# Side-chain recognition between a minibinder and a plasmid stabilization protein

The target was a bacterial plasmid stabilization protein.

Target sequence: MSKPLQVEVSALAAAQILAAEAWWRLNRPKAPNAIREELERASSLLATQPQIGTRARNVSLLGVRRLHLARIRYDVYYRVVAMPKQLEILAFWHTSRGINPPI

Starting minibinder sequence: MFEEEFSIDEKFELLEKWIEENVSGKLKKAQLKIAKQLKKALKEMGVNKLTPTVFAIVVSDFFGQIAIENGDPKLPLSLEEVEEIMKKLQ

Computed backbone of the complex, before any changes:
């Protein structure tokens, strides 16, 4: 098993996650932790297997991949960077929105 | 470089005032309801202060999520719109 990458969450992604958690709390109260649960699973998986997502061709930033989280219907946008080598979570974006994340 | 946090109560008051003054009819009522719901949810989550940048993202994404749920393209406040609203009211 490879050593997990350190995971960093951008300010943009953190704010987007907060908005998603707020919405989920109000509108899906029977599963209030679903956003957090799915992000924990995704972060752990991506930290060891960052190549499992698909290339994100819908954003301006280079080297970005996305992973679809079907239970909650969000995509996680991320990339691996150097110096230090780490996983950056760049955006957290609902799959049904008609615009792309601003990255 | 680093943004200073502000009270969300103050900024939601400004956002609601802008909606009252600039939006009419059913859309005004819907947007005010959405703003009040978001403020309530944030406070219940223990979030009482945010930076201007984070506030604008949270508002625009929450409005965007509601717009998806309702299928109503007029409901959203975009990130750019929220940023402009906050600039005009400061």

All structures and binding outcomes described here were predicted by computer, and none was measured.

## Helices 2 and 3 opposite target residues 22 to 26

The first variant changed binder glutamate 44 to serine, at a helix 2 position that only grazed the target's Arg25. When it came to this replacement, predicted binding stayed about where it was. Serine made the same marginal contact, suggesting that the negative charge had contributed little. The starting sequence remained the working design.

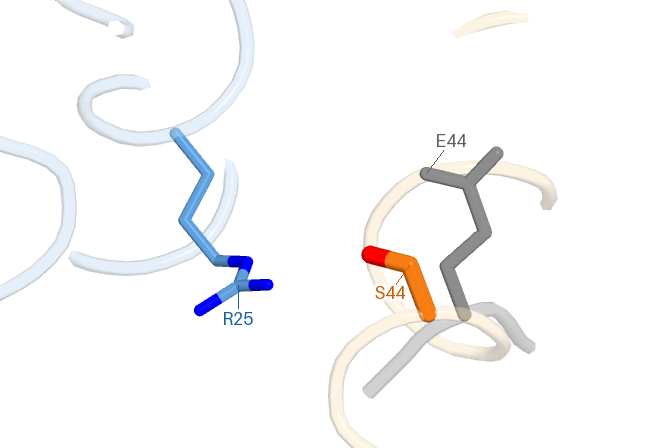
Glutamate 44 to serine beside target Arg25, with the old side chain in gray, the new one in orange and the target in blue. Each close-up shows one of several predicted models, with close polar atoms joined by dashes; the text follows the consensus of the predictions, so the two can differ.

On binder helix 3, the change of phenylalanine 62 to tryptophan altered a ring that lay against target Ala22, Trp23 and Leu26. The variant was predicted to be a far worse binder and was dropped. No reliable bound arrangement emerged, so its contacts could not be read. The larger indole ring may have exceeded the available space.

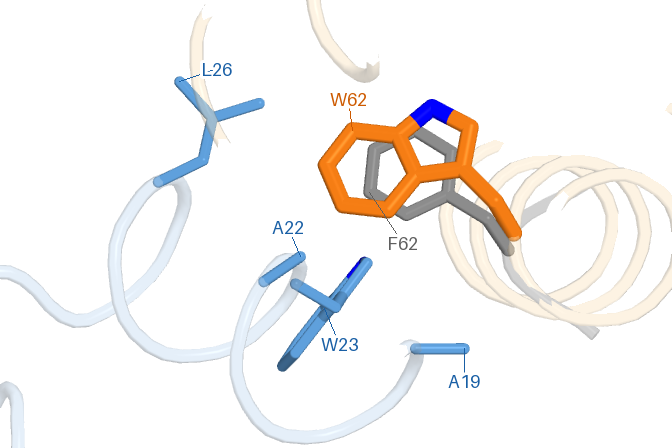
Phenylalanine 62 to tryptophan, with target Ala19, Ala22, Trp23 and Leu26.

Binder alanine 41, which met target Ala22 and Leu26 from helix 2, was changed to isoleucine. Taken on its own, the replacement appeared to favor binding in the model. Isoleucine kept the same partners, and its larger hydrocarbon side chain probably covered their nonpolar surface more fully. Ile41 entered the working design.

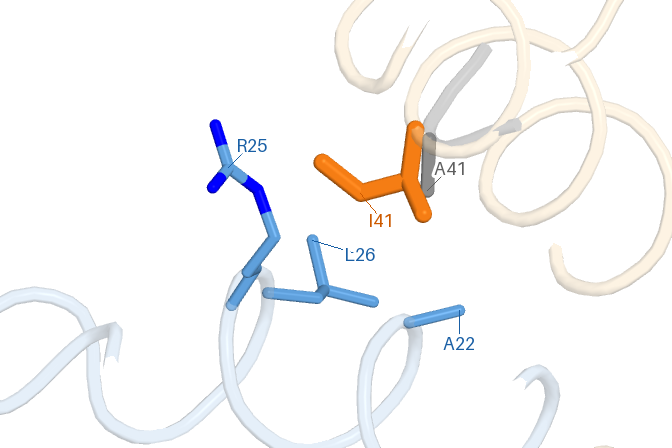
Alanine 41 to isoleucine, with target Ala22, Arg25 and Leu26.

The next variant changed binder glutamate 44 to glutamine. In the working design, the glutamate had no persistent partner on the target. Following the replacement, the complex showed essentially unchanged predicted binding. The amide also stayed clear of the target and was not kept. As with serine, removing the charge here seemed to matter little.

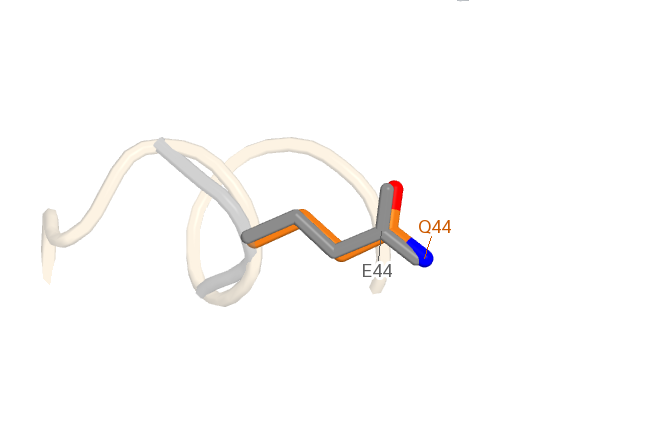
Glutamate 44 to glutamine, with no target residue near enough to be drawn.

## The middle of helix 3

Binder aspartate 61, which formed a salt bridge with Arg97 in a target loop, was changed to glutamate. With this replacement, predicted binding got worse, and aspartate was retained. Glutamate preserved the bridge and also reached target Gln16. Elsewhere, binder Ile41 gained contact with target Arg25, while binder Gln65 lost target His94. Accommodating the extra methylene group may have shifted the helix, so that conserving the charge was not enough.

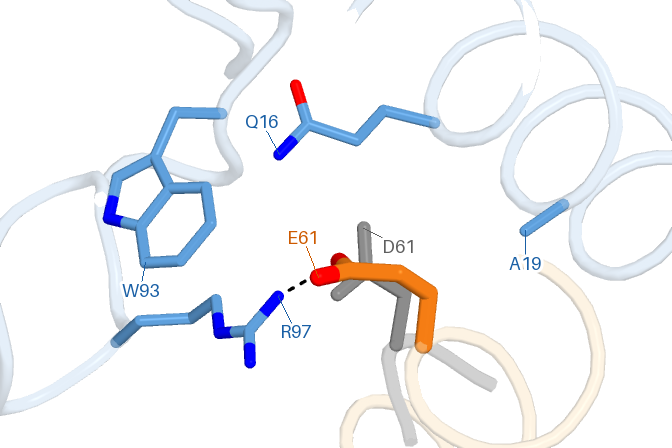
Aspartate 61 to glutamate, with target Gln16, Ala19, Trp93 and Arg97.

One helical turn away, binder valine 58 was changed to leucine. The valine sat among target Ala15, Leu18 and Ala19. The prediction marked this variant as probably a worse binder, and it was set aside. Leucine kept Leu18 and Ala19 but lost Ala15, and binder Leu42 and Val47 both lost their contact with target Leu18. The longer side chain seemed to disturb a closely fitted hydrophobic cluster.

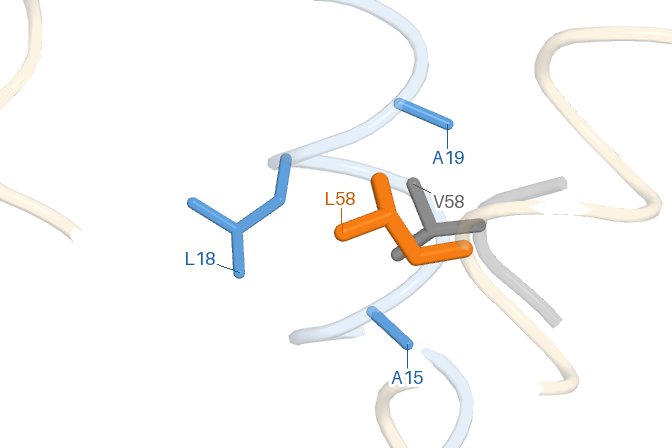
Valine 58 to leucine, with target Ala15, Leu18 and Ala19.

Changing binder aspartate 61 to glycine removed the side chain that paired with target Arg97. By itself, this replacement appeared to disfavor predicted binding strongly, and it was not adopted. Glycine made only glancing contact with target Ala19 and Arg97, although binder Phe62 picked up target Leu26. Two costs probably combined: the salt bridge was gone, and glycine's flexible backbone tends to destabilize a helix.

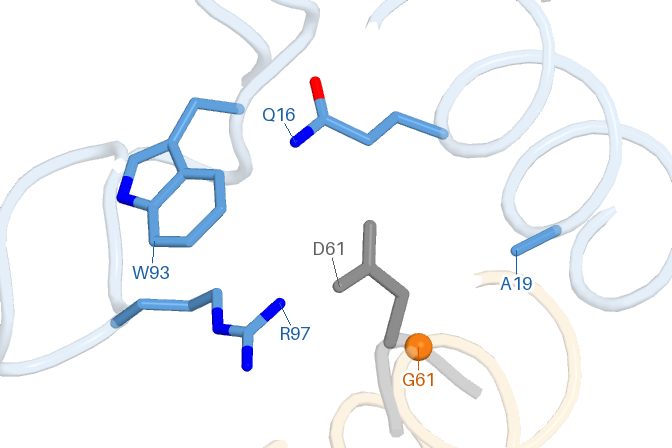
Aspartate 61 to glycine, with target Gln16, Ala19, Trp93 and Arg97.

## Along the target helix from Ala15 to Arg25

Binder methionine 45, which extended from helix 2 across target Glu21, Ala22 and Arg25, was changed to leucine. Following this replacement, the modelled complex showed impaired binding, so methionine stayed. Leucine retained only Arg25. Binder Ile41 also gained that arginine, and binder Gln65 gained a backbone hydrogen bond with target Trp23, but these did not compensate. A shorter, branched side chain probably could not follow the surface as flexible methionine had.

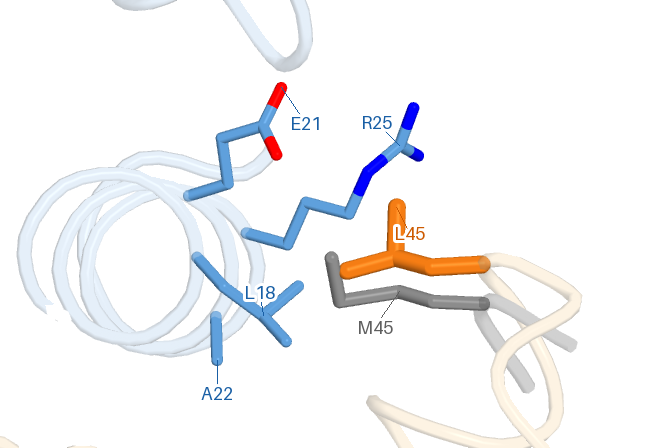
Methionine 45 to leucine, with target Leu18, Glu21, Ala22 and Arg25.

In the loop between binder helices 2 and 3, leucine 50 was changed to alanine. The leucine had only brushed target Leu18. As for binding, the prediction stayed about level. Alanine made no lasting contact with the target, which suggested that the original touch had been dispensable. The working design was left as it was.

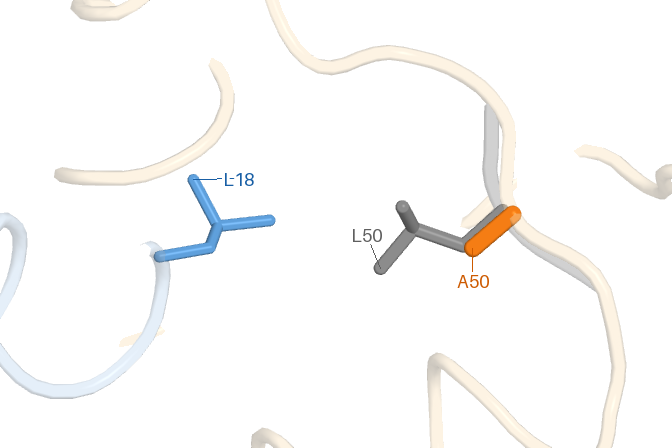
Leucine 50 to alanine, with target Leu18.

Binder leucine 42, which rested against target Leu18 from helix 2, was changed to valine. The result was computed to be a worse binder and was not carried forward. Valine lost Leu18 and only skimmed target Ala22. Binder Met45 and Leu50 now met target Leu18, and binder Ile41 met target Arg25. Valine was probably too short, and the rearranged neighbors apparently made a poor substitute for leucine's reach.

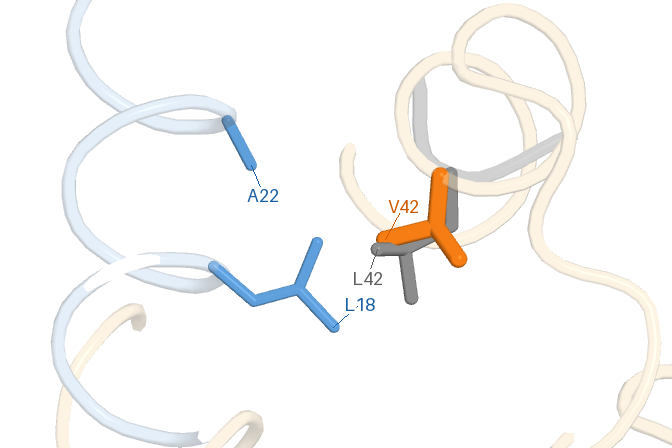
Leucine 42 to valine, with target Leu18 and Ala22.

Early in binder helix 3, valine 54, which lay against target Ala15, was changed to alanine. Considered alone, the replacement appeared to favor predicted binding, and Ala54 joined Ile41 in the working design. Alanine touched Ala15 only lightly, so the contacts did not explain the gain. A smaller side chain may have relieved crowding, or alanine's greater preference for helices may have steadied this segment.

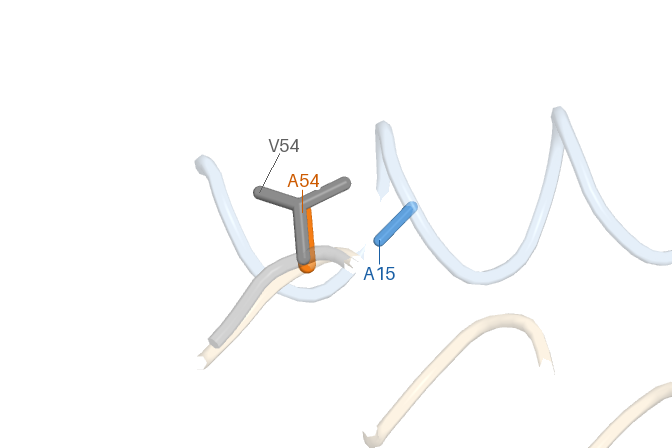
Valine 54 to alanine, with target Ala15.

Another variant changed binder methionine 45 to histidine, at the position spanning target Glu21, Ala22 and Arg25. After this replacement, the complex showed severely impaired predicted binding, and methionine was kept. The binder could not be placed on the target with confidence, leaving no contacts to interpret. A rigid, polar ring was plausibly even less able than leucine to stand in for a pliable nonpolar chain.

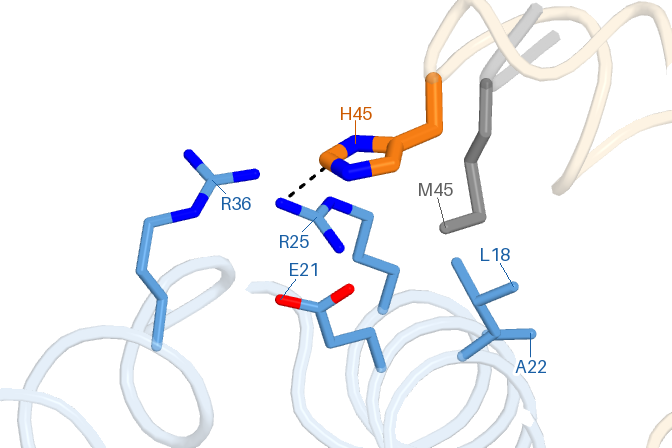
Methionine 45 to histidine, with target Leu18, Glu21, Ala22, Arg25 and Arg36.

## Helix 3 beside target Arg97 and Trp23

Binder glycine 64, a helix 3 residue with no regular contact with the target, was changed to serine. In this case, predicted binding got better. Serine lay against target Arg97 and formed a hydrogen bond with it, while binder Asp61 kept its salt bridge to the same residue. The added polar partner probably helped hold the arginine in place, and removing a glycine may also have firmed the helix. Ser64 was added to the working design.

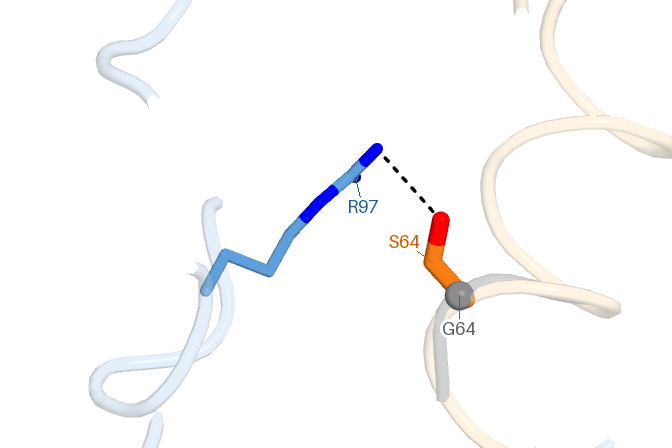
Glycine 64 to serine, with target Arg97.

With Ser64 present, binder aspartate 61, the charged partner of target Arg97, was changed to alanine. The variant was probably a worse binder, according to the prediction, and was discarded. Alanine made only faint contact with target Ala19 and Arg97. Because alanine suits helices well, the decline pointed to the missing salt bridge, which the nearby serine apparently had not made redundant.

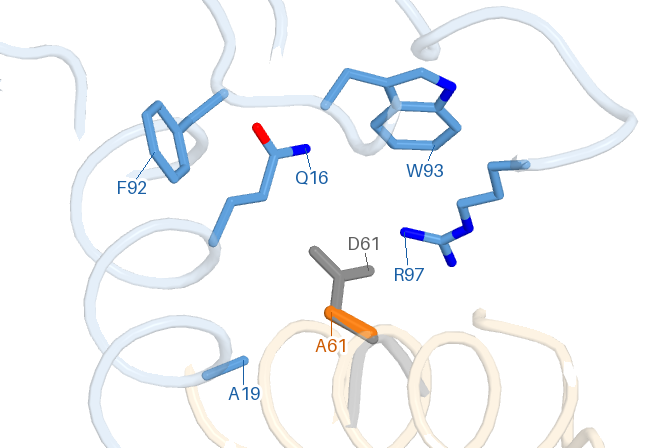
Aspartate 61 to alanine, with target Gln16, Ala19, Phe92, Trp93 and Arg97.

Binder glutamine 65 was next changed to methionine. The glutamine nestled among target Trp23, Tyr74 and His94 and was hydrogen-bonded to the tyrosine. Taken on its own, the replacement appeared neutral for predicted binding. Methionine gave up Tyr74 but contacted target Trp23, His94 and Arg97, with a backbone hydrogen bond to Trp23. Binder Ile68 lost target His94, and binder Glu69 lost its salt bridge to target Arg73. Gains and losses seemed to cancel, and glutamine remained.

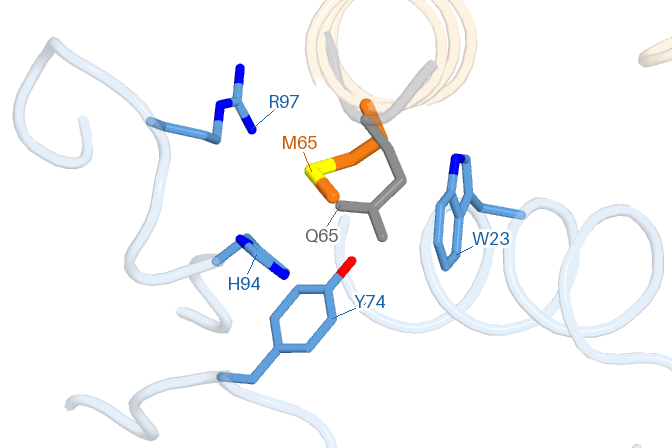
Glutamine 65 to methionine, with target Trp23, Tyr74, His94 and Arg97.

The change of binder aspartate 61 to threonine put a neutral, hydroxyl-bearing side chain in place of the acid paired with target Arg97. Following it, the complex showed weaker predicted binding, and aspartate was retained. Threonine settled against target Ala19 and formed no bond to the arginine. That nonpolar contact was apparently worth less than the charge pair.

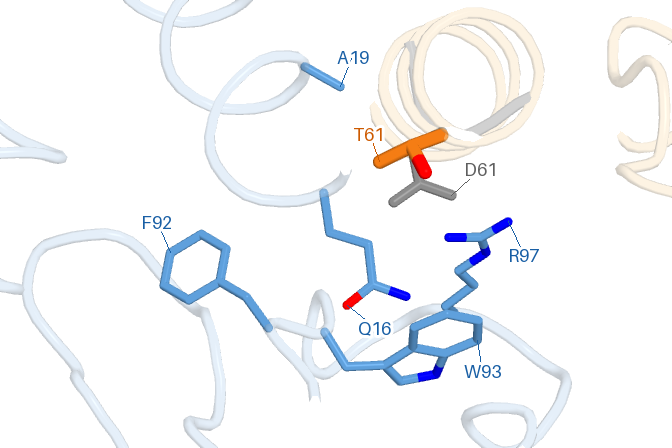
Aspartate 61 to threonine, with target Gln16, Ala19, Phe92, Trp93 and Arg97.

## The connecting loop and the aromatic contact

Binder lysine 49, a loop residue that did not consistently reach the target, was changed to glutamate. When it came to this charge reversal, predicted binding stayed much the same. Glutamate likewise found no partner on the target, so the position probably lay too far outside the interface for its charge to matter. Lysine was kept.

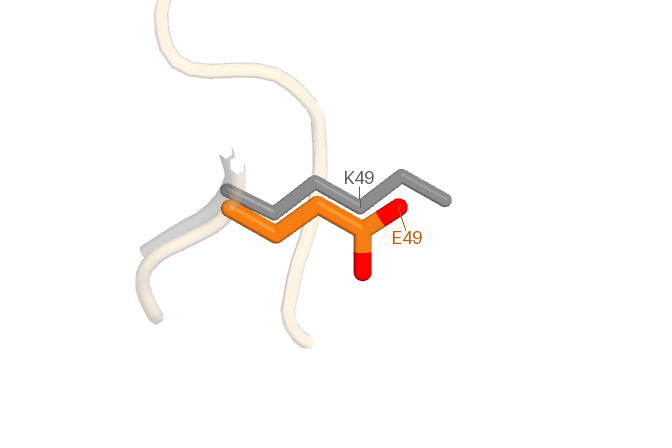
Lysine 49 to glutamate, with no target residue near enough to be drawn.

Binder phenylalanine 62, which in the working design contacted target Ala22 and Trp23, was changed to isoleucine. The prediction was for a far worse binder, and phenylalanine stayed. Isoleucine kept both partners and added target Ala19, which binder Asp61 also gained. Farther along the helix, binder Ile68 lost target His94, and binder Glu69 lost its bridge to target Arg73. Together with the tryptophan variant, this suggested that the site needed both the flat shape and the size of a phenyl ring.

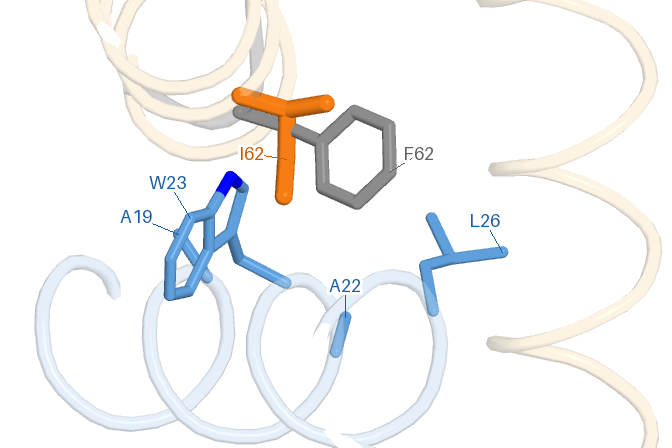
Phenylalanine 62 to isoleucine, with target Ala19, Ala22, Trp23 and Leu26.

## The interface as a whole

The best design overall combined alanine 41 to isoleucine, valine 54 to alanine and glycine 64 to serine. It was predicted to bind far better than the starting design, and its interface was modelled with confidence.

Final sequence: MFEEEFSIDEKFELLEKWIEENVSGKLKKAQLKIAKQLKKILKEMGVNKLTPTAFAIVVSDFFSQIAIENGDPKLPLSLEEVEEIMKKLQ

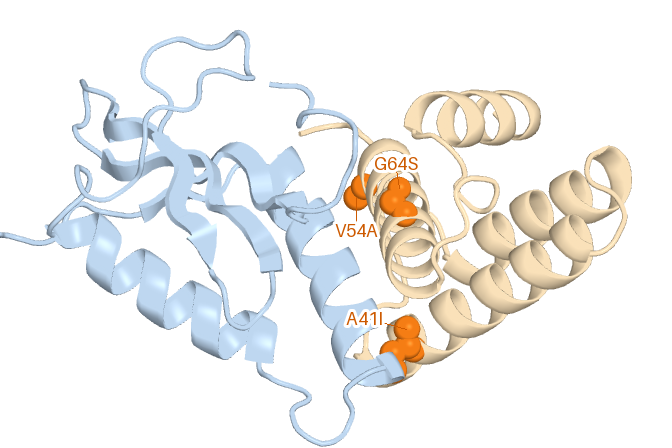
The whole final complex, with the target in pale blue, the binder in pale orange and the side chains that differ from the start as orange spheres.

Along the target helix, the predictions favored nonpolar side chains of closely matched size. On the binder, these were isoleucine at 41 over target Ala22 and Arg25, leucine at 42 reaching target Leu18, and flexible methionine at 45 across target Glu21, Ala22 and Arg25. Near target Ala15, smaller binder residues were preferred: alanine over valine at 54, and valine over leucine at 58. Binder Phe62 supplied the ring against target Ala22 and Trp23. Binder Val47, Ile57 and Ile66 extended this nonpolar surface but were never varied.

Around target Arg97, the predictions favored short polar partners, with binder Asp61 providing a salt bridge and Ser64 a hydrogen bond. Binder position 65 accepted either glutamine or methionine. Beyond it, binder Ile68 covered target His94, Ser96 and Arg97, and binder Glu69 paired with target Arg28 and Arg73, although neither position was tested. The replacements at peripheral binder positions 44, 49 and 50 made little difference.

The predictions argued against lengthening or removing the binder's acid at 61, shortening the leucine at 42, enlarging the valine at 58 or putting leucine at 45. They weighed most heavily against histidine at 45, glycine at 61, and tryptophan or isoleucine at 62.